# Reading a Minibinder Interface, Mutation by Mutation

The target is an ergosterol biosynthesis protein from the saccharomyceta group of fungi. Its binding site is mostly helical, with a broad stretch of aromatic and aliphatic side chains and some polar and positively charged ones. The binder is a minibinder of 71 residues.

Target sequence: MEDAKWWNVFPLSPGLLPKFLLFVSVVSVANSMQCYATLKFTKRVYSGKPFEVNGLSSRTFGTWTLLAALVRFYAAYNISNGAVYDICTGTFILAGWHFFSEWLYFGTAHIGEGLTGPLIAATTGFFWMVSQRDYYLALPAQ

Starting binder sequence: SLPLLIPLLKIHLQGEQMDVQDYQDELDAMGDDADQDYKKAVQDMKAFMEFAVMAAEHMVKEAKERLAAQQ

Backbone model:
């Protein structure tokens, strides 16, 4: 008997966006765990002013990214639901607003190992979801 | 587009592979006196990141297959 492959947990809808959403949700859970366990990785994100990273600010950041993970996870398996789709787009808008403002206005984040991934994910996710909204909302419900 | 998506996914994959190595290095540096709750947290973070690596590898493979099928 062939055991189920690990990729069978992936969303089965057409296109790559649901898989991308699952991917970023997993990364966001890992980030949330990092934020609660240590300050090390949070200071890599906020490398412009790492002394402003403390236990409370790190956990607050982690709690927010966990909420984003939940929304993105649910959207990955409900991609044709317009309300869920739009809330998920909102998580990328908020991430983009946060990371770009901290980089370019507040100076608390610098481009580097900690910030490049989140910036790319937020930008990619936002434009992907905006540009393909009609396509995915036309699909049958999962 | 698929040609632009593949390099972006590979950048994420490389970052996740580095994070897995960082977690393993931290585990390897822990002695018998290490806080067991923290050790467990690092082990769990590594496991989650290992899953993220597998997912990124699968998405890169699938994106390449879809691009090849368009040609």
């Amino acid at each position: 008997m062939e055991d189920a492959k690990w990729w069978n947990v992936f969303p089965l809808s057409p296109g790559l966006l649901p898989k991308f959403l699952l991917f970023v949700s997993v990364v966001s859970v890992a980030n949330s765990m990092q934020c609660y366990a240590t300050l090390k990785f949070t200071k890599r994100v906020y490398s412009g002013k790492p002394f402003e990273v403390n236990g409370l600010s790190s956990r607050t950041f982690g709690t927010w990214t966990l909420l984003a993970a939940l929304v993105r996870f649910y959207a990955a398996y409900n991609i044709s639901n317009g309300a869920v789709y739009d809330i998920c787009t909102g998580t990328f808008i908020l991430a983009g607003w946060h990371f770009f403002s901290e980089w370019l206005y507040f100076g608390t984040a610098h481009i580097g190992e900690g910030l490049t991934g989140p910036l790319i994910a937020a930008t990619t996710g936002f434009f992907w979801m905006v540009s393909q909204r009609d396509y995915y909302l036309a699909l049958p419900a999962q | 587009s698929l040609p632009l998506l593949i390099p972006l996914l590979k950048i994420h994959l490389q970052g996740e592979q580095m994070d897995v190595q960082d977690y393993q290095d931290e585990l390897d540096a822990m002695g018998d006196d290490a806080d067991q709750d923290y050790k467990k947290a690092v082990q769990d973070m590594k496991a989650f990141m290992e899953f993220a690596v597998m997912a990124a590898e699968h998405m890169v493979k699938e994106a390449k297959e879809r691009l090849a099928a368009q040609q």

All structures and outcomes here come from computational prediction and assessment of the interface, not from measurement. Each candidate is compared with its parent, the best design up to that point. The first parent is the starting binder, which cannot be placed reliably on the target.

## 1. p.Phe51Arg

The mutation p.Phe51Arg, in binder helix 2, is predicted to weaken binding. Neither parent nor candidate has a trustworthy position on the target, so contacts cannot explain the result. Arginine replaces an aromatic ring with a charged group that is costly to bury, which may matter here. Phe51 stays.

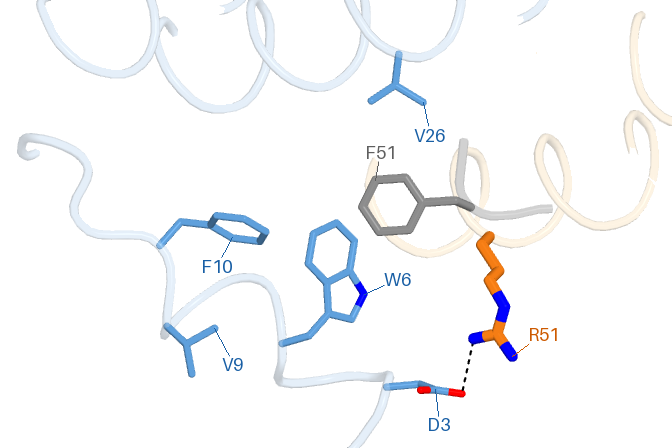
Close-up of p.Phe51Arg, with the old side chain in gray, the new one in orange, and target residues including Trp6, Phe10 and Val26 in blue. Here and below, any dashes link polar atoms that lie close in one sampled model; the text goes by what most predictions agree on, which may be fewer bonds.

## 2. p.Phe48Ile

With p.Phe48Ile, also in helix 2, the modelled interface improves greatly. The binder now takes up a well-defined position, with its Ile48 resting against target Val26 and Ala30.

Both side chains are hydrophobic, so the difference probably lies in shape. A compact, branched isoleucine may fit against these small target residues where a rigid ring cannot, although the parent's uncertain placement prevents a direct comparison. This candidate becomes the parent.

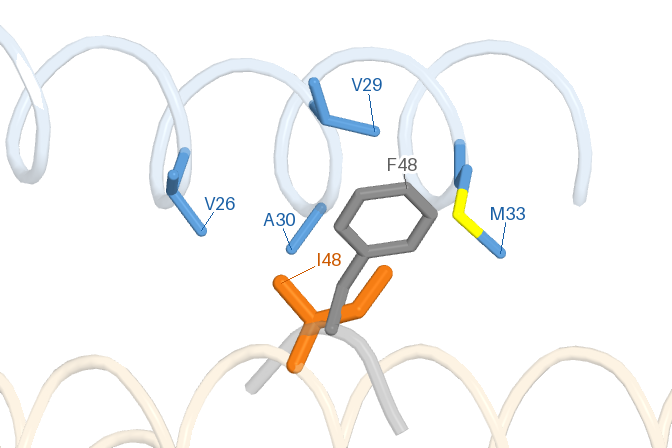
The p.Phe48Ile mutation beside target Val26, Val29, Ala30 and Met33.

## 3. p.Asp19Gln

Predicted affinity rises with p.Asp19Gln in helix 1. The aspartate has no consistent partner on the target, whereas the glutamine forms hydrogen bonds with target Asn31 and Gln34. Its longer reach and neutral amide, able both to donate and to accept, plausibly suit this polar patch.

Packing also appears elsewhere: binder Leu9, Glu16 and Ile48 meet target Phe20, Val27 and Met33, respectively. The benefit may therefore be spread across the interface. Gln19 is carried forward alongside Ile48.

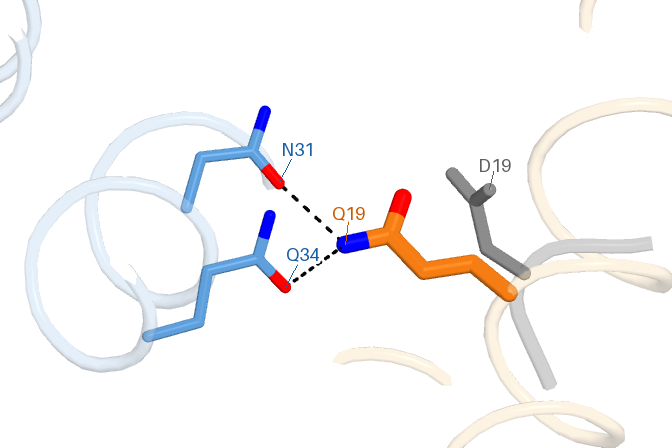
Target Asn31 and Gln34 shown with the binder mutation p.Asp19Gln.

## 4. p.Arg66Met

Near the end of helix 2, p.Arg66Met leaves predicted affinity about the same. Either side chain lies against target Leu16, suggesting that the hydrocarbon stem of arginine serves as well as methionine there. A contact between binder Met18 and target Glu113 disappears without evident cost. The parent is retained.

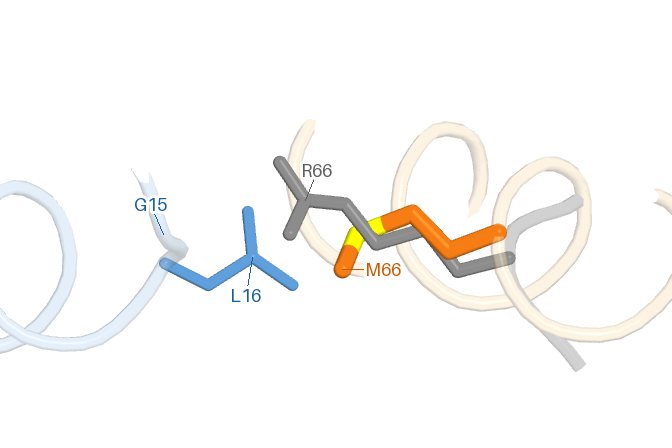
A view of p.Arg66Met with target Gly15 and Leu16.

## 5. p.Ala55Ile

The candidate carrying p.Ala55Ile in helix 2 is expected to be a much stronger binder. Alanine reaches only target Phe23, while isoleucine extends to Phe10 and Leu22 as well. The likely explanation is that the larger side chain fills hydrophobic space that a methyl group leaves empty.

Helix 1 adjusts too. Binder Leu9 moves from target Phe20 to Trp128, and binder His12 gains packing against target Phe20 and Phe23. Binder Met18 loses its contact with target Glu113, and binder Gln19 its hydrogen bond to target Asn31, so even a large net gain can involve losses. Ile55 joins Gln19 and Ile48 in the new parent.

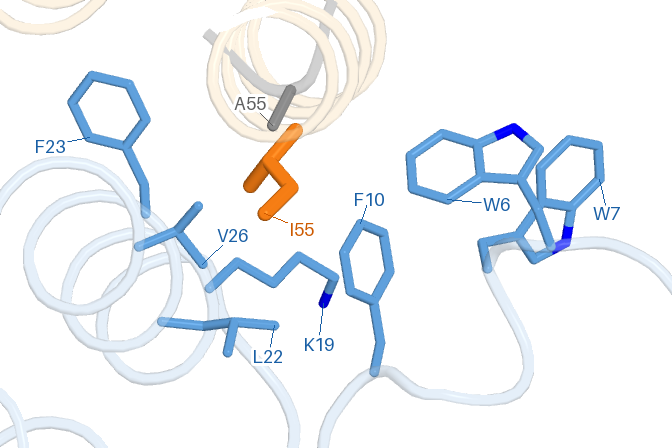
The p.Ala55Ile mutation among target residues including Phe10, Leu22 and Phe23.

## 6. p.Asp44Thr

The modelled interface is about as good with p.Asp44Thr, in helix 2, as without it. Aspartate only grazes target Met33, while threonine, which has a methyl group, packs against it. However, binder Ile48 loses its own contact with that methionine, so one interaction may simply replace another. The mutation is not kept.

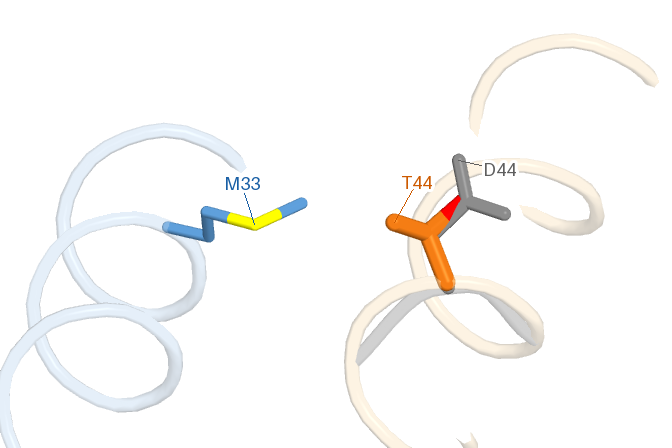
Binder mutation p.Asp44Thr next to target Met33.

## 7. p.Asp44Glu

At the same position, p.Asp44Glu is predicted to have little effect on binding. Glutamate keeps the negative charge and adds a methylene group, yet it still only brushes target Met33. Together with the threonine result, this suggests a peripheral position that contributes little. The parent keeps Asp44.

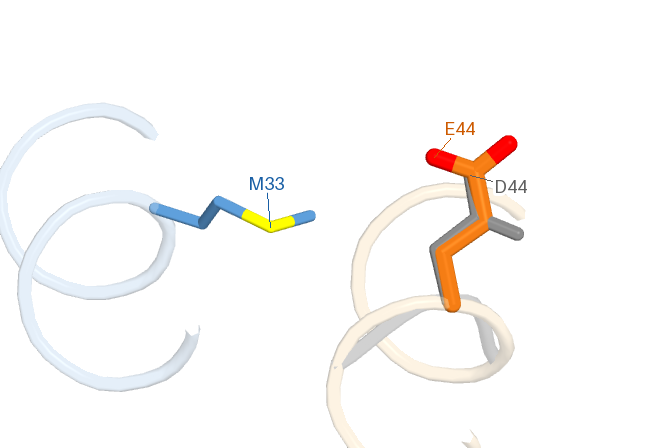
Target Met33 drawn alongside p.Asp44Glu.

## 8. p.Met54Ala

Predicted affinity holds steady with p.Met54Ala in helix 2. Methionine lies against target Trp6, which alanine hardly reaches, and binder His58 also loses touch with that ring. Trimming a side chain to alanine reveals how much the removed atoms matter, and here they appear dispensable despite a visible contact. The parent is unchanged.

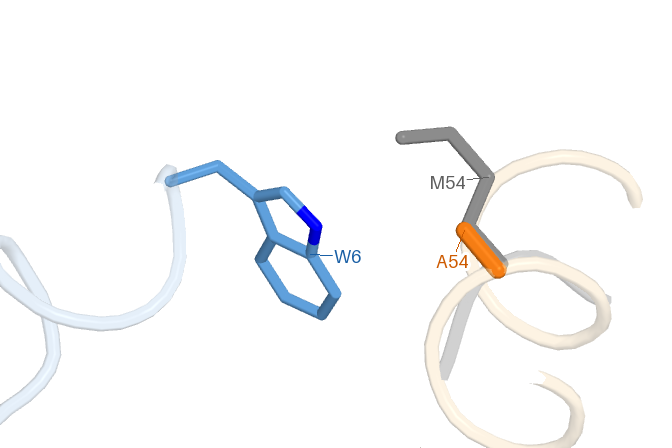
Close-up of p.Met54Ala and target Trp6.

## 9. p.Met45Lys

With p.Met45Lys in helix 2, the modelled interface deteriorates sharply. In the parent, binder Met45 nestles against target Met33 and Gln34. With lysine, the binder can no longer be placed with confidence, so no new contacts can be assigned.

Both side chains are long and flexible, but lysine ends in a positive charge. The cost of stripping water from that charge at a packed position is a reasonable explanation. Met45 stays.

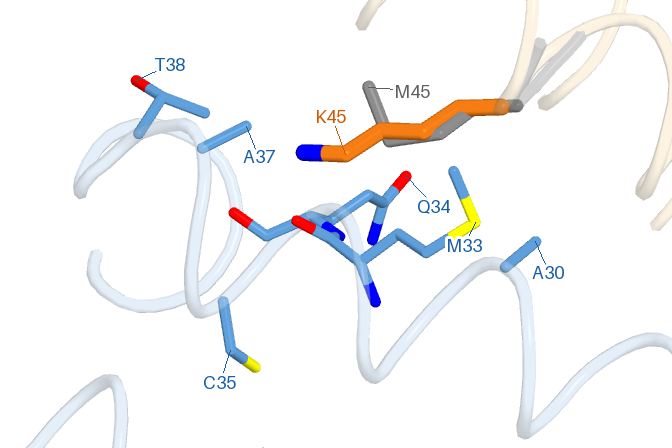
The p.Met45Lys candidate laid onto the parent's pose, with target residues including Met33, Gln34 and Ala37.

## 10. p.Tyr23Leu

The helix 1 mutation p.Tyr23Leu is expected to give a binder of similar strength. Tyrosine forms a hydrogen bond with target Gln34 and packs against both Gln34 and Phe41. Leucine makes only glancing contact with Gln34, and binder Ile48 also parts from target Val26.

The contacts do not explain why these losses cost so little. In general, though, an interface hydrogen bond can be worth little when water would otherwise satisfy both partners. The mutation is not carried forward.

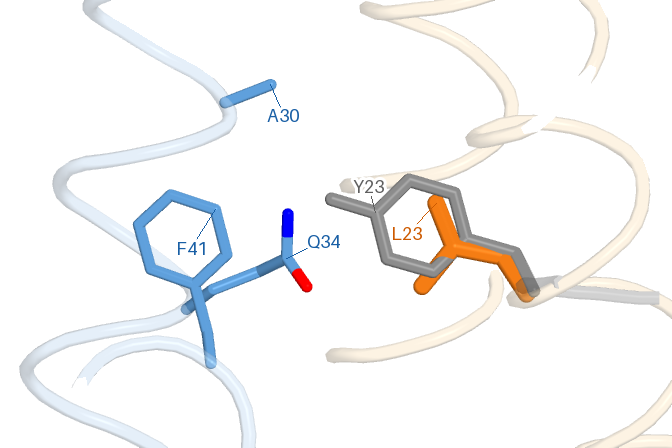
The p.Tyr23Leu mutation with target Ala30, Gln34 and Phe41.

## 11. p.Glu16Lys

Reversing a charge in helix 1 with p.Glu16Lys makes no appreciable difference to predicted affinity. Both side chains lean on target Phe23 and Val27, presumably through their hydrocarbon stems, so the sign of the charge seems unimportant.

Elsewhere, binder Gln19 regains its hydrogen bond to target Asn31. Binder Ile55 loses contact with target Phe10, and binder His58 with target Trp6 and Phe10. These shifts may offset one another, and the parent stands.

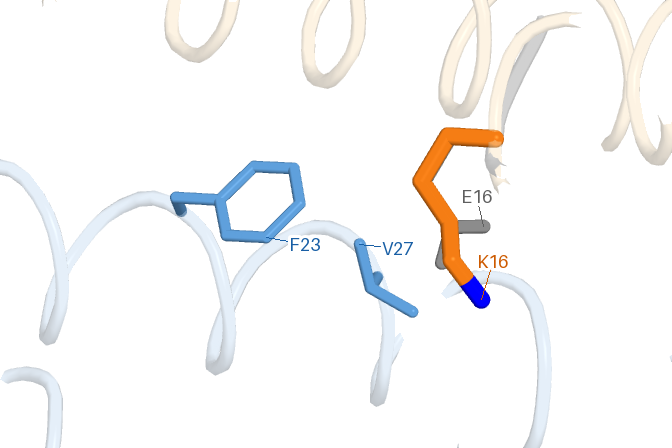
Binder mutation p.Glu16Lys beside target Phe23 and Val27.

## 12. p.Leu8Thr

Early in helix 1, p.Leu8Thr neither improves nor worsens the modelled interface noticeably. The smaller, more polar threonine preserves the contact that leucine makes with target Thr124. That partner has both a methyl and a hydroxyl group, which may let it accept either neighbour. Leu8 remains in the parent.

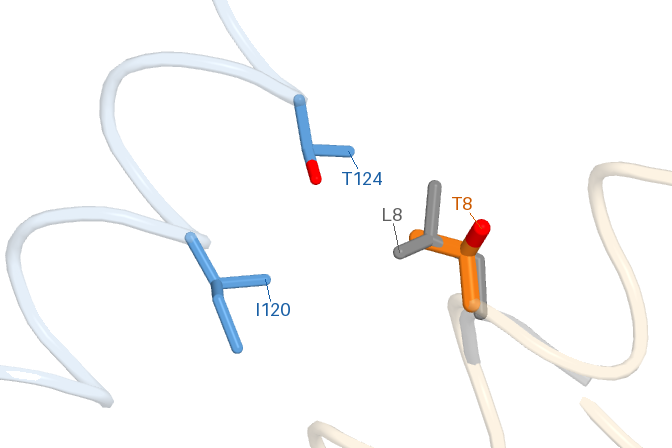
A view of p.Leu8Thr with target Ile120 and Thr124.

## 13. p.Tyr23Arg

Predicted affinity is essentially unchanged by p.Tyr23Arg in helix 1. The tyrosine's interactions with target Gln34 and Phe41 give way to a positive charge close to target Arg44. Salt bridges from binder Asp22 to target Arg44 and from binder Glu26 to target Lys40 are lost, as is the packing of binder Ile48 against target Val26.

Meanwhile, binder Met49 gains contact with target Ala30 and Gln34. This may compensate, or the salt bridges may contribute little to begin with. As with leucine, the result suggests that the tyrosine is not essential, but the parent keeps it.

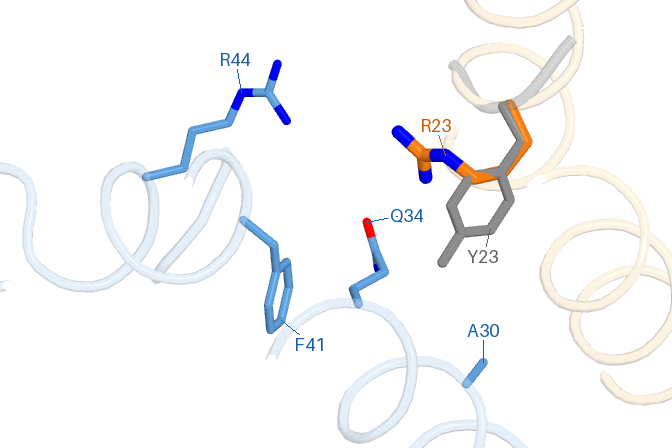
The p.Tyr23Arg mutation shown with target Ala30, Gln34, Phe41 and Arg44.

## 14. p.Glu16Leu

The candidate with p.Glu16Leu in helix 1 is expected to be a weaker binder. Like glutamate, leucine touches target Phe23 and Val27, which look like natural partners for it. Binder Gln19 even gains packing against target Phe41, and binder Asp22 a salt bridge with target Lys40.

The losses come earlier in the helix, where binder Leu8, Leu9 and His12 separate from target Thr124, Trp128 and Phe20, respectively. Since glutamate and lysine both serve at this position, the bulkier branching of leucine may alter how the helix sits. The mutation is dropped.

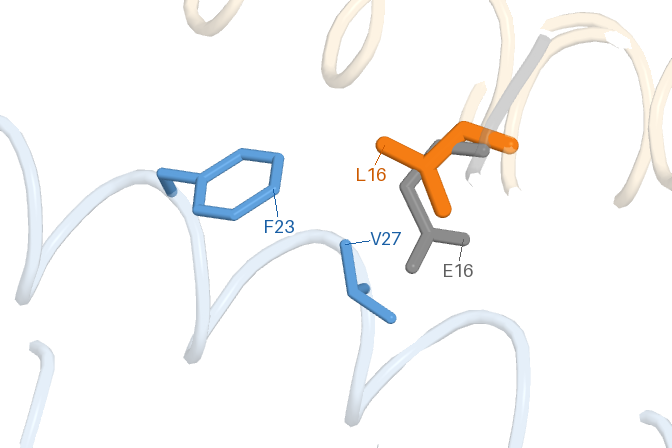
Target Phe23 and Val27 drawn with the binder mutation p.Glu16Leu.

## 15. p.Ala56Ser

Predicted affinity falls with p.Ala56Ser in helix 2. Serine still meets target Phe23, as alanine does, while binder His12 loses its contact with target Phe20. The added hydroxyl may be poorly accommodated against a nonpolar ring, and serine also favors helices less than alanine does. Either effect could contribute. The parent retains Ala56.

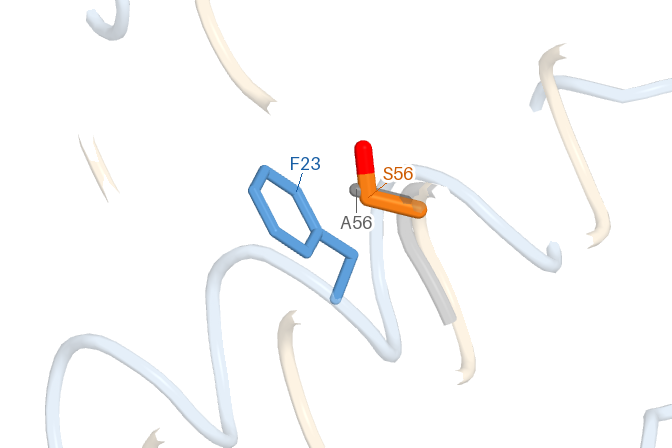
Close-up of p.Ala56Ser with target Phe23.

## 16. p.Met45Arg

In helix 2, p.Met45Arg is predicted to weaken binding. Arginine maintains the methionine's packing against target Met33 and Gln34. Far from the mutation, however, binder Leu8, Leu9 and His12 lose their respective contacts with target Thr124, Trp128 and Phe20.

The penalty is milder than with lysine, but both results suggest that positive charge suits this position poorly. Accommodating it may shift the binder enough to loosen the opposite end of the interface. Met45 is kept.

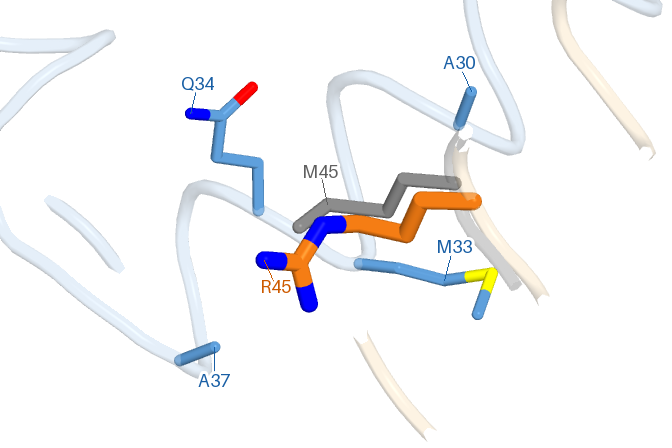
The p.Met45Arg mutation among target Ala30, Met33, Gln34 and Ala37.

## 17. p.Leu8Ile

With p.Leu8Ile in helix 1, the candidate is expected to bind about as well as its parent. Both isomers rest on target Thr124, in keeping with the tolerance seen for threonine. Binder His12 loses its packing against target Phe20 and its hydrogen bond to target Thr124, and the salt bridge from binder Glu26 to target Lys40 opens. None of these interactions appears decisive. The parent is retained.

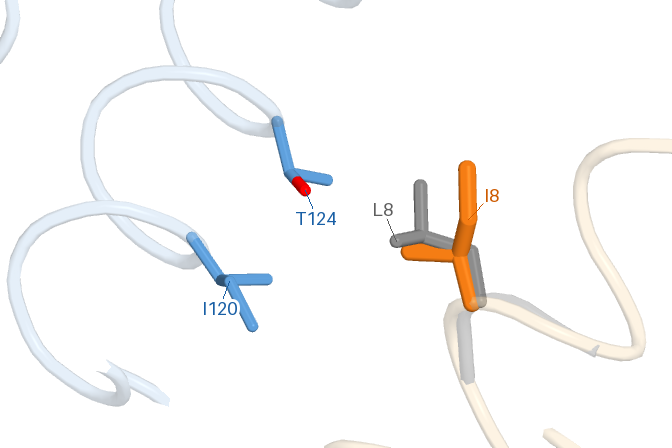
Binder mutation p.Leu8Ile alongside target Ile120 and Thr124.

## The best design and what the predictions favor

The best design in the series is candidate 5, which carries p.Asp19Gln/p.Phe48Ile/p.Ala55Ile. Its interface is modelled with confidence, and it is expected to be a far stronger binder than the starting design.

Final binder sequence: SLPLLIPLLKIHLQGEQMQVQDYQDELDAMGDDADQDYKKAVQDMKAIMEFAVMIAEHMVKEAKERLAAQQ

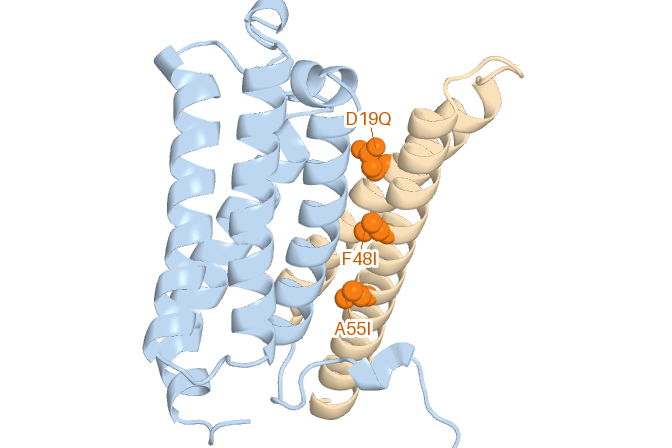
The whole final complex, with the target in pale blue, the binder in pale orange, and the side chains of p.Asp19Gln/p.Phe48Ile/p.Ala55Ile as orange spheres.

Above all, the predictions favor a well-fitted hydrophobic face on binder helix 2. Position 48 does much better with isoleucine than with phenylalanine against target Val26, Ala30 and Met33. Position 55 does much better with isoleucine than with alanine among target Phe10, Leu22 and Phe23. Around them, the preferred binder residues are an uncharged methionine at 45, an aromatic phenylalanine at 51 facing target Trp6 and Val26, and a small nonpolar alanine at 56 against target Phe23.

On helix 1, glutamine is favored over aspartate at position 19, near target Asn31 and Gln34, although its hydrogen bonds do not persist in every model. Position 16 accepts a long, flexible side chain of either charge. Binder Leu8, Leu9 and His12 engage target Thr124, Trp128 and Phe20, and losing these contacts together accompanies lower predicted affinity. Binder positions 8, 23, 44, 54 and 66 tolerate the substitutions tried, without gaining from them.

The predictions argue against positive charge at binder positions 45 and 51, though the evidence at 51 comes from uncertain poses. They also disfavor phenylalanine at 48, serine at 56 and leucine at 16. What they reward on this target is nonpolar packing matched in size and shape to each position.